Client: The target is a TIGR03085 family protein from Mycobacteriales: MPWVRSFASLSEFFVHHEDVRRANRLGPRDDLTPALENALWRNVQRGSRFLSRRIDEVGLDIVWRGTQQRITVRTGDPVAELNGSPGELLLYLFGRQAAAQVAVSGPQAAVDAVRNARFGM

The starting design is a 77-residue minibinder: MSDRELLDRVRRAASEIERIIEESRDPDFNEEILRRKAFRLYFEVLRAPPEARDEALRELDYVFMKVFEYMLEREEQ

In silico complex, binder last:
Amino acid sequence: MPWVRSFASLSEFFVHHEDVRRANRLGPRDDLTPALENALWRNVQRGSRFLSRRIDEVGLDIVWRGTQQRITVRTGDPVAELNGSPGELLLYLFGRQAAAQVAVSGPQAAVDAVRNARFGM
Amino acid sequence: MSDRELLDRVRRAASEIERIIEESRDPDFNEEILRRKAFRLYFEVLRAPPEARDEALRELDYVFMKVFEYMLEREEQ
């Protein structure tokens, strides 16, 4: 399927490039164009349910920081929220939780569940 | 390998990637070649001493922005 290859290709390039940058003490990129940020957000939308599949018994929402764009990835009670830029959110969802600058908020039980979960492929 | 040799390799690889983007319109073939060449370049940069990496990483960042833009264009076609 073309969209599955496109998702894997763009996400893989971004995440692996960020792995190199973060290993060399660089922080989040500040040079992403709006078109690239939108493409990364589409991949967050496409992959978030699968990449977060190991979370159990809590809900998860994802928010593009500073916008009204929100994804209800998993329903549940209590609900945790991930808030960040599309690139940081994608990095977090691919299991780079320590490097990604993503705010995790909500009731403490939900926050703890998200922080203890293994995200990624 | 000296810093100059690393930079020369990075610049040659960057030029080759840009040439491949310009010359081919086969999305599947170009993407796979680009990914493989980019991945090899990652390894060359990471093997250099940390002190030599700053200039190489800036060149690499530029090349990868071009690759990201190319992949986006293909996705929207």

How does it sit?

Consultant: All structures and outcomes here are computed, and none is measured. The binder lays its second and third helices against a mostly helical site. Its Ala38, Phe64, Val67, Phe68 and Met71 surround target Phe13, while its Tyr42 and Leu46 cover target Val20. Binder Arg35, Asp61 and Glu75 form salt bridges.

Client: What does D61Y do? In the binder's third helix, Asp61 hydrogen-bonds to target His17 and pairs with target Arg21 and Arg29.

Consultant: The variant is predicted to bind worse and is dropped. The tyrosine cannot be placed reliably, but a bulky, neutral ring probably makes a poor substitute for a carboxylate beside two arginines.

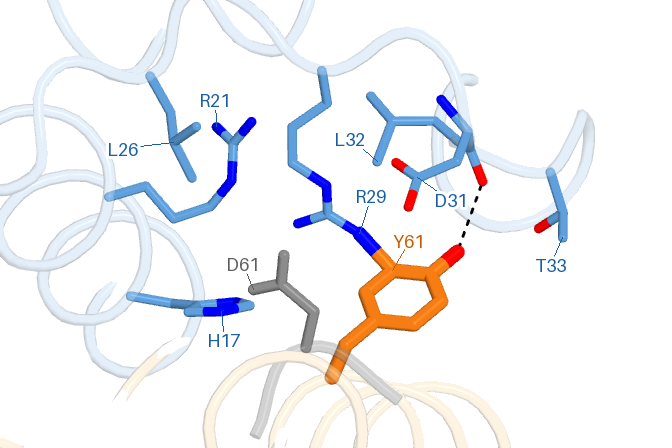
D61Y near target His17, Arg21 and Arg29, with the old side chain gray, the new one orange and target residues blue. Only one of the repeated predictions is pictured each time, with dashes for its possible hydrogen bonds; the text goes by what most predictions agree on, which may be fewer bonds.

Client: And E69R, in the same helix? Binder Glu69 only grazes target Leu36.

Consultant: Computed binding is about level, so the parent sequence, the best design so far, stays. The arginine finds no lasting partner, suggesting a peripheral position. Elsewhere, binder Arg35 loses its salt bridge to target Glu12 at no evident cost.

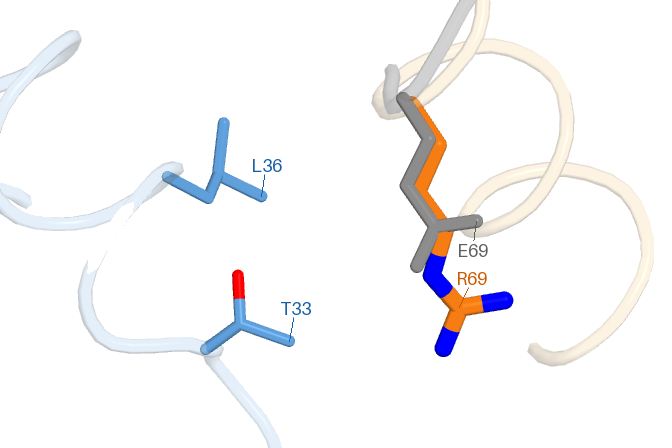
E69R beside target Thr33 and Leu36.

Client: What about R35N with L57N? Binder Arg35, in the second helix, pairs with target Glu12, and binder Leu57, in the third, rests on target Asn24.

Consultant: Predicted binding is much the same, and neither replacement is kept. Asn35 brushes target Phe13, Asn57 packs and hydrogen-bonds with target Asn24, and binder Met65 gains contact with target Asp31. These gains may offset the lost bridge, or the bridge may matter little.

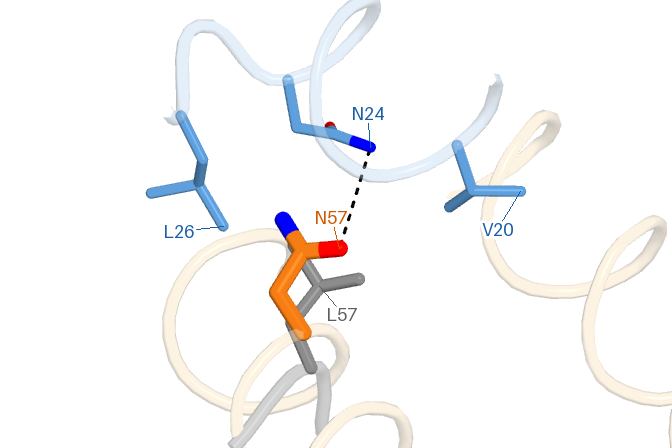
L57N with target Val20, Asn24 and Leu26.

Client: How do F39K and E75N fare together? Binder Phe39, in the second helix, skims target His16, while Glu75, near the binder's end, pairs with target Arg42 and Arg46.

Consultant: Computed binding holds steady, and the parent sequence stands. Lys39 has no stable contact, and Asn75 hydrogen-bonds to target Ser6, perhaps compensating for its missing charge. Binder Met65 again reaches target Asp31, and binder Arg35 loses its bridge.

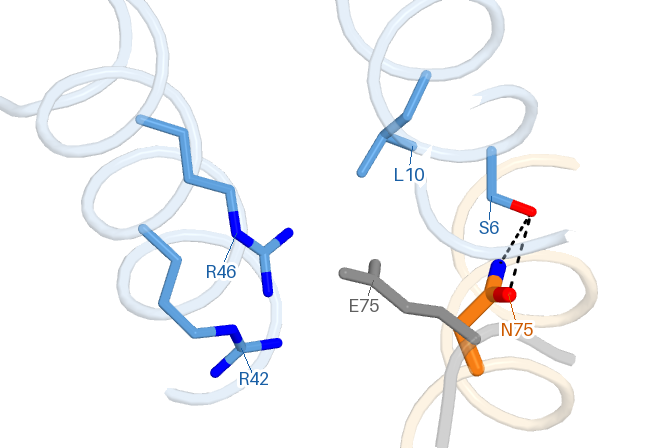
E75N among target Ser6, Arg42 and Arg46.

Client: What if that lightly touching Phe39 changes alone, as F39Q?

Consultant: The variant ties in silico and is not adopted. Glutamine skims target His16 just as the ring does, so the ring seems to add little in this design.

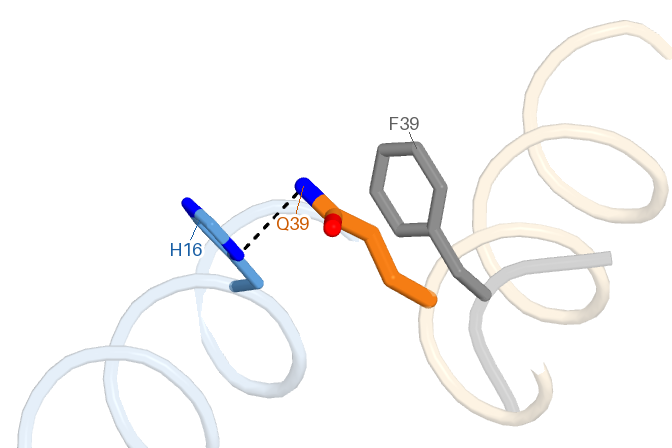
F39Q next to target His16.

Client: And E31Y? Glu31, in the binder's second helix, hydrogen-bonds to target Ser9.

Consultant: It is predicted to bind about equally well, so Glu31 stays. The variant's placement is uncertain, and contacts cannot explain the result.

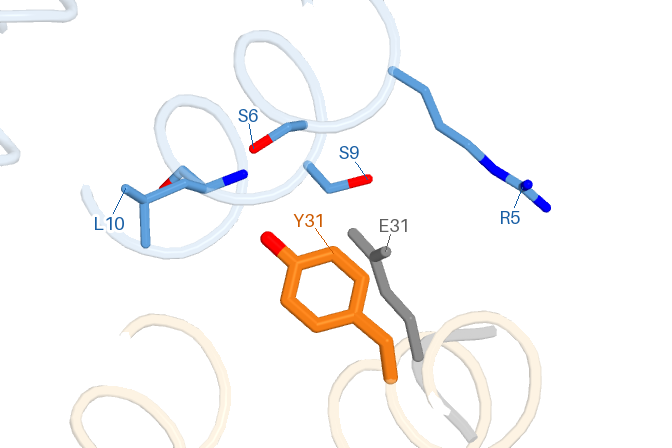
E31Y near target Arg5, Ser6 and Ser9.

Client: What about E76D? Binder Glu76 just reaches target Arg42.

Consultant: Computed binding hardly moves, and the parent sequence is unchanged. No dependable pose emerges, though keeping the charge at a marginal contact is plausibly a mild change.

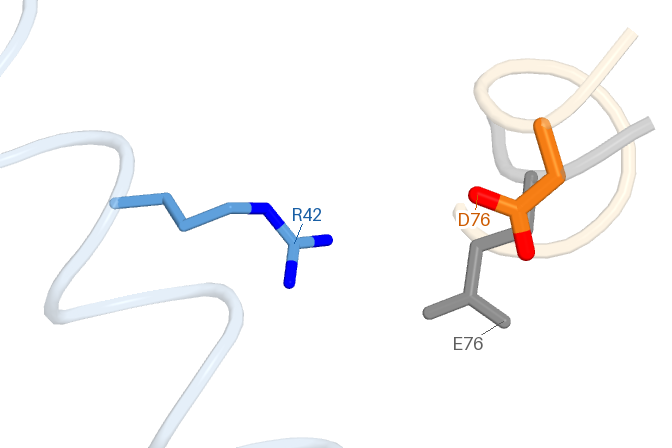
E76D beside target Arg42.

Client: And F64I with F68R? Both rings are in the binder's third helix, with Phe64 against target Phe13 and His17, and Phe68 against target Phe13, Phe14 and Leu36.

Consultant: The pair underperforms in silico and is discarded. Its contacts are unresolved. Arginine probably suits this hydrophobic patch poorly, and isoleucine offers less surface than a ring, but their effects cannot be separated.

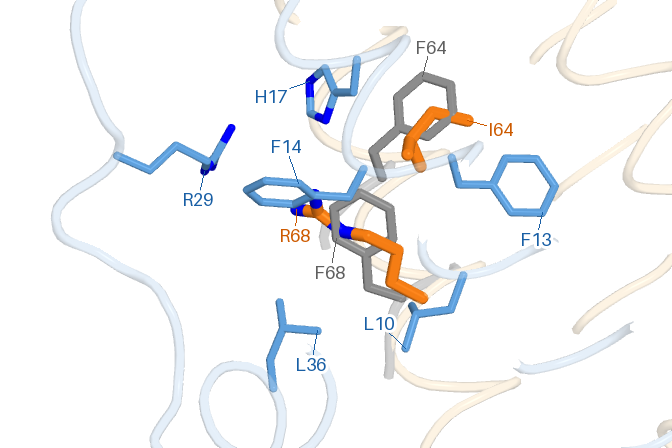
F64I and F68R facing target Phe13, Phe14, His17 and Leu36.

Client: What of R35Q with D61A? These binder positions supply the bridges to target Glu12 and to target Arg21 and Arg29, respectively.

Consultant: Computed binding goes down, so neither is retained. There is no trustworthy pose. I suspect the loss of Asp61, since an earlier variant tolerates losing Arg35.

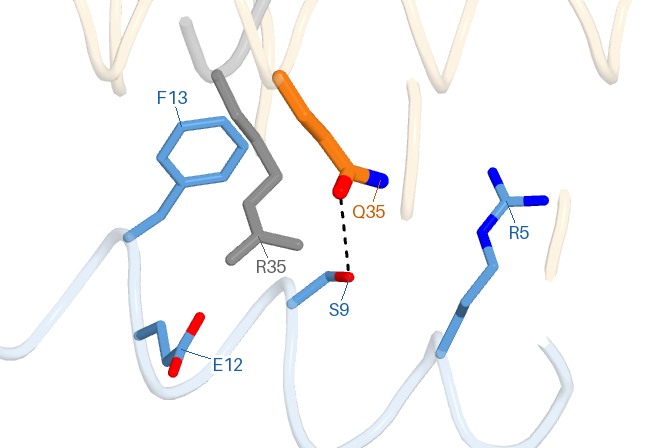
R35Q near target Ser9, Glu12 and Phe13.

Client: How about M71F? Met71, in the binder's third helix, lies against target Ser9, Leu10 and Phe13.

Consultant: This variant is predicted to bind better and becomes the parent sequence. Phe71 touches target Ser9 and Phe13, so a wider reach is not the explanation. A rigid aromatic ring may fit against Phe13 better than flexible methionine does.

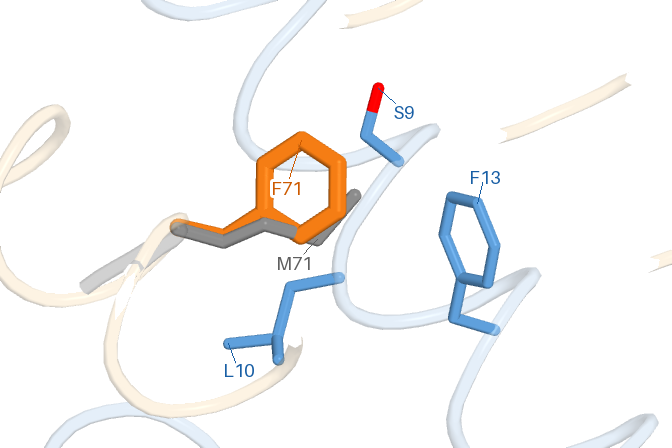
M71F with target Ser9, Leu10 and Phe13.

Client: On that background, what do D61T and E76D do? Binder Asp61 keeps its partners and also packs against target Arg29, with a backbone hydrogen bond. Binder Glu76 grazes target Arg42.

Consultant: The variant is predicted to bind more weakly and is set aside. Neither new side chain can be located with confidence. Losing the charge at position 61 is the likelier cause, given that E76D alone is neutral in the starting design.

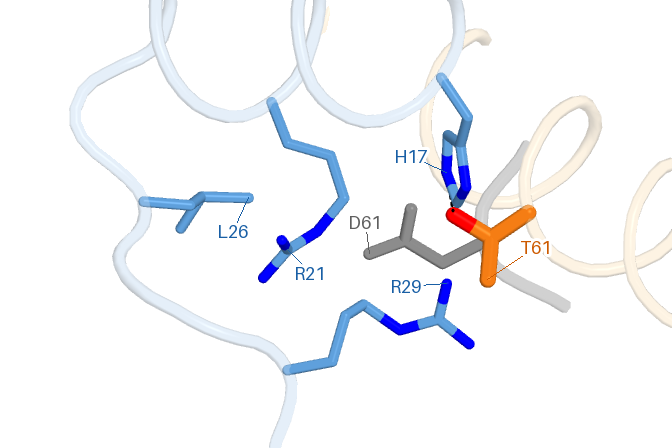
D61T, from the paired variant, near target His17, Arg21 and Arg29.

Client: And D61T alone, at that same contact with target His17, Arg21 and Arg29?

Consultant: Computed binding goes down sharply, so Asp61 stays. The geometry is uncertain, but tyrosine, alanine and threonine all lack the negative charge this site appears to want. Contacts do not explain why the drop is smaller alongside E76D.

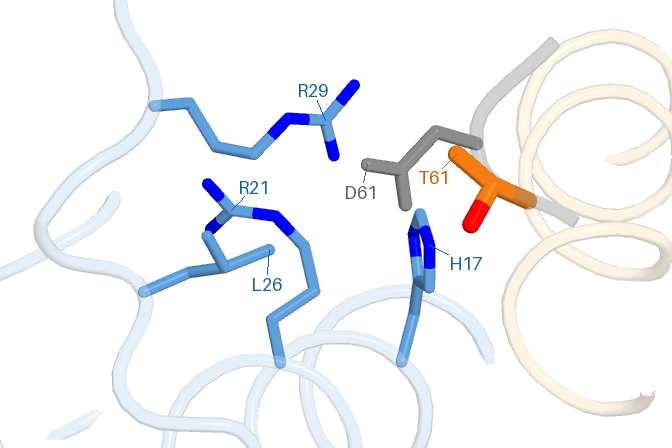
D61T alone, with target His17, Arg21 and Arg29.

Client: What about D28Q with V67Y? Asp28, in a binder loop, packs and forms a salt bridge with target Arg5. Binder Val67, in the third helix, touches target Phe13.

Consultant: They are predicted to bind worse together and are left out. Without a reliable pose, I can only suggest that the lost charge, crowding by tyrosine, or both are responsible.

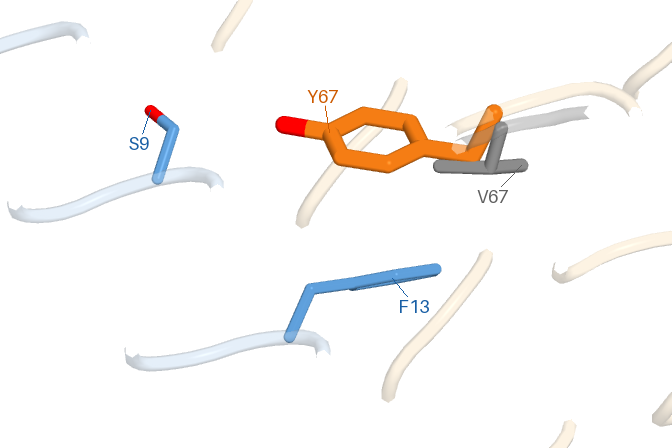
V67Y beside target Ser9 and Phe13.

Client: And R35A with E75Q? Binder Arg35 now hydrogen-bonds to target Ser9 and leans on target Phe13, besides bridging to Glu12. Binder Glu75 pairs with target Arg42 and Arg46.

Consultant: This variant underperforms in silico and is not kept. Its arrangement is unclear. Each position tolerates a different replacement in earlier variants, so losing both sets of bridges may be too much, although the side chains and parent sequence also differ.

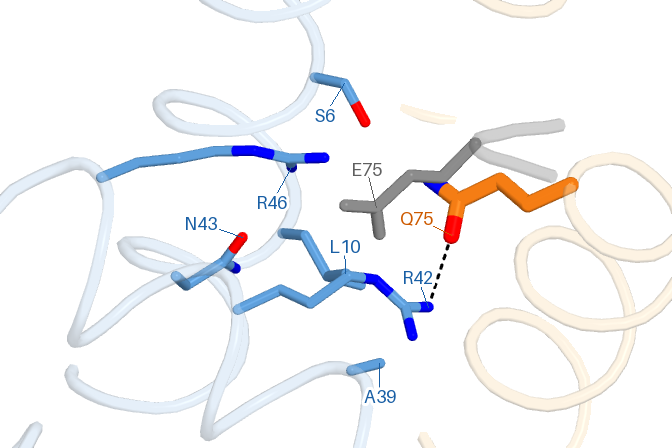
E75Q near target Ser6, Arg42 and Arg46.

Client: What happens with Y42W and E76D? Tyr42, in the binder's second helix, rests on target His16 and Val20, and binder Glu76 brushes target Arg42.

Consultant: The variant is predicted to bind far more tightly, and both replacements join M71F in the parent sequence. Trp42 spans target Phe13, His16, His17 and Val20 and hydrogen-bonds to His17, while Asp76 has no consistent partner. Binder Leu34, Met65 and Phe71 gain contacts with target Phe13, Leu32 and Leu10, respectively. Tryptophan's broad ring and NH donor are the likely explanation, since E76D alone changes little earlier, but no variant isolates Y42W.

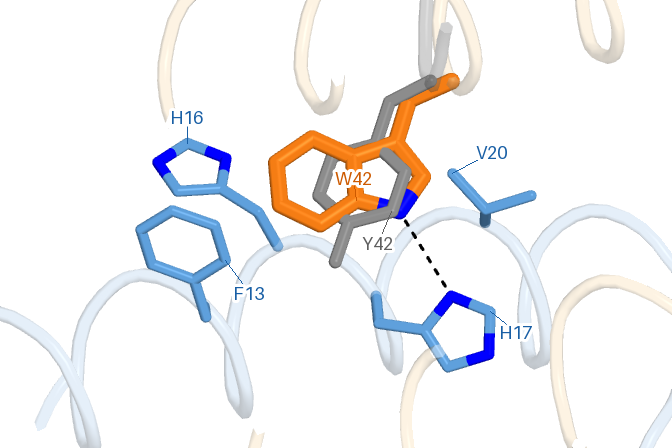
Y42W against target Phe13, His16, His17 and Val20.

Client: And F39N with F64N? Binder Phe39 now sits against target His16, and binder Phe64 against target Phe13 and His17.

Consultant: Computed binding goes down steeply, and the parent sequence stands. Asn39 scarcely meets target His16. Asn64 touches and hydrogen-bonds to target His17 but leaves Phe13. Binder Leu34 also loses target Phe13, and binder Trp42 loses its hydrogen bond. Small polar groups apparently cannot replace this aromatic packing, though neither replacement can be blamed alone.

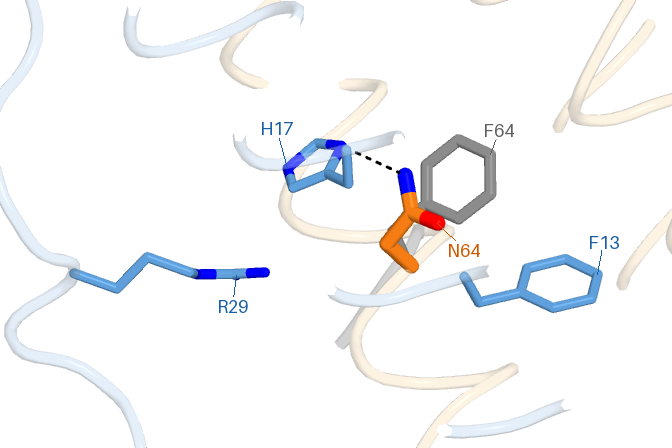
F64N with target Phe13, His17 and Arg29.

Client: Which design comes out best overall?

Consultant: The one carrying Y42W, M71F and E76D, which has a confidently modelled interface and is predicted to bind far better than the start: MSDRELLDRVRRAASEIERIIEESRDPDFNEEILRRKAFRLWFEVLRAPPEARDEALRELDYVFMKVFEYFLEREDQ

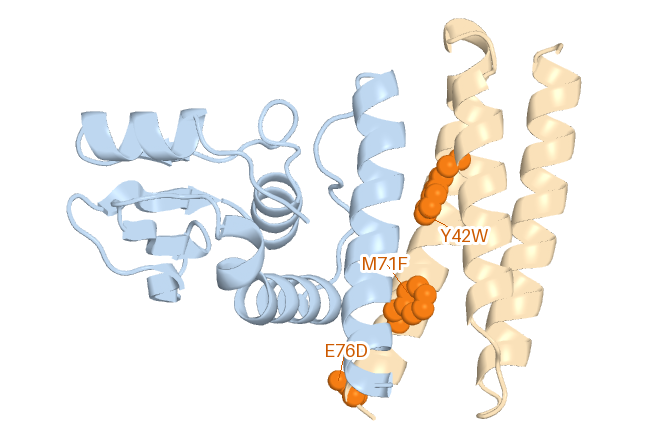
The whole final complex, with the target pale blue, the binder pale orange and side chains that differ from the start as orange spheres.

Client: So what does this target want from a binder?

Consultant: The predictions favor broad hydrophobic coverage of target Phe13 and its neighbors, using tryptophan at binder position 42 and phenylalanine at 64, 68 and 71. They also favor aspartate at binder position 61, facing target His17, Arg21 and Arg29. Binder positions 31, 69 and 76 tolerate the replacements tried.

They argue most clearly against removing Asp61. On the less direct evidence of paired replacements, they also disfavor trading the binder's central rings for polar or charged groups, enlarging Val67 while neutralizing Asp28, and giving up the Arg35 and Glu75 salt bridges together.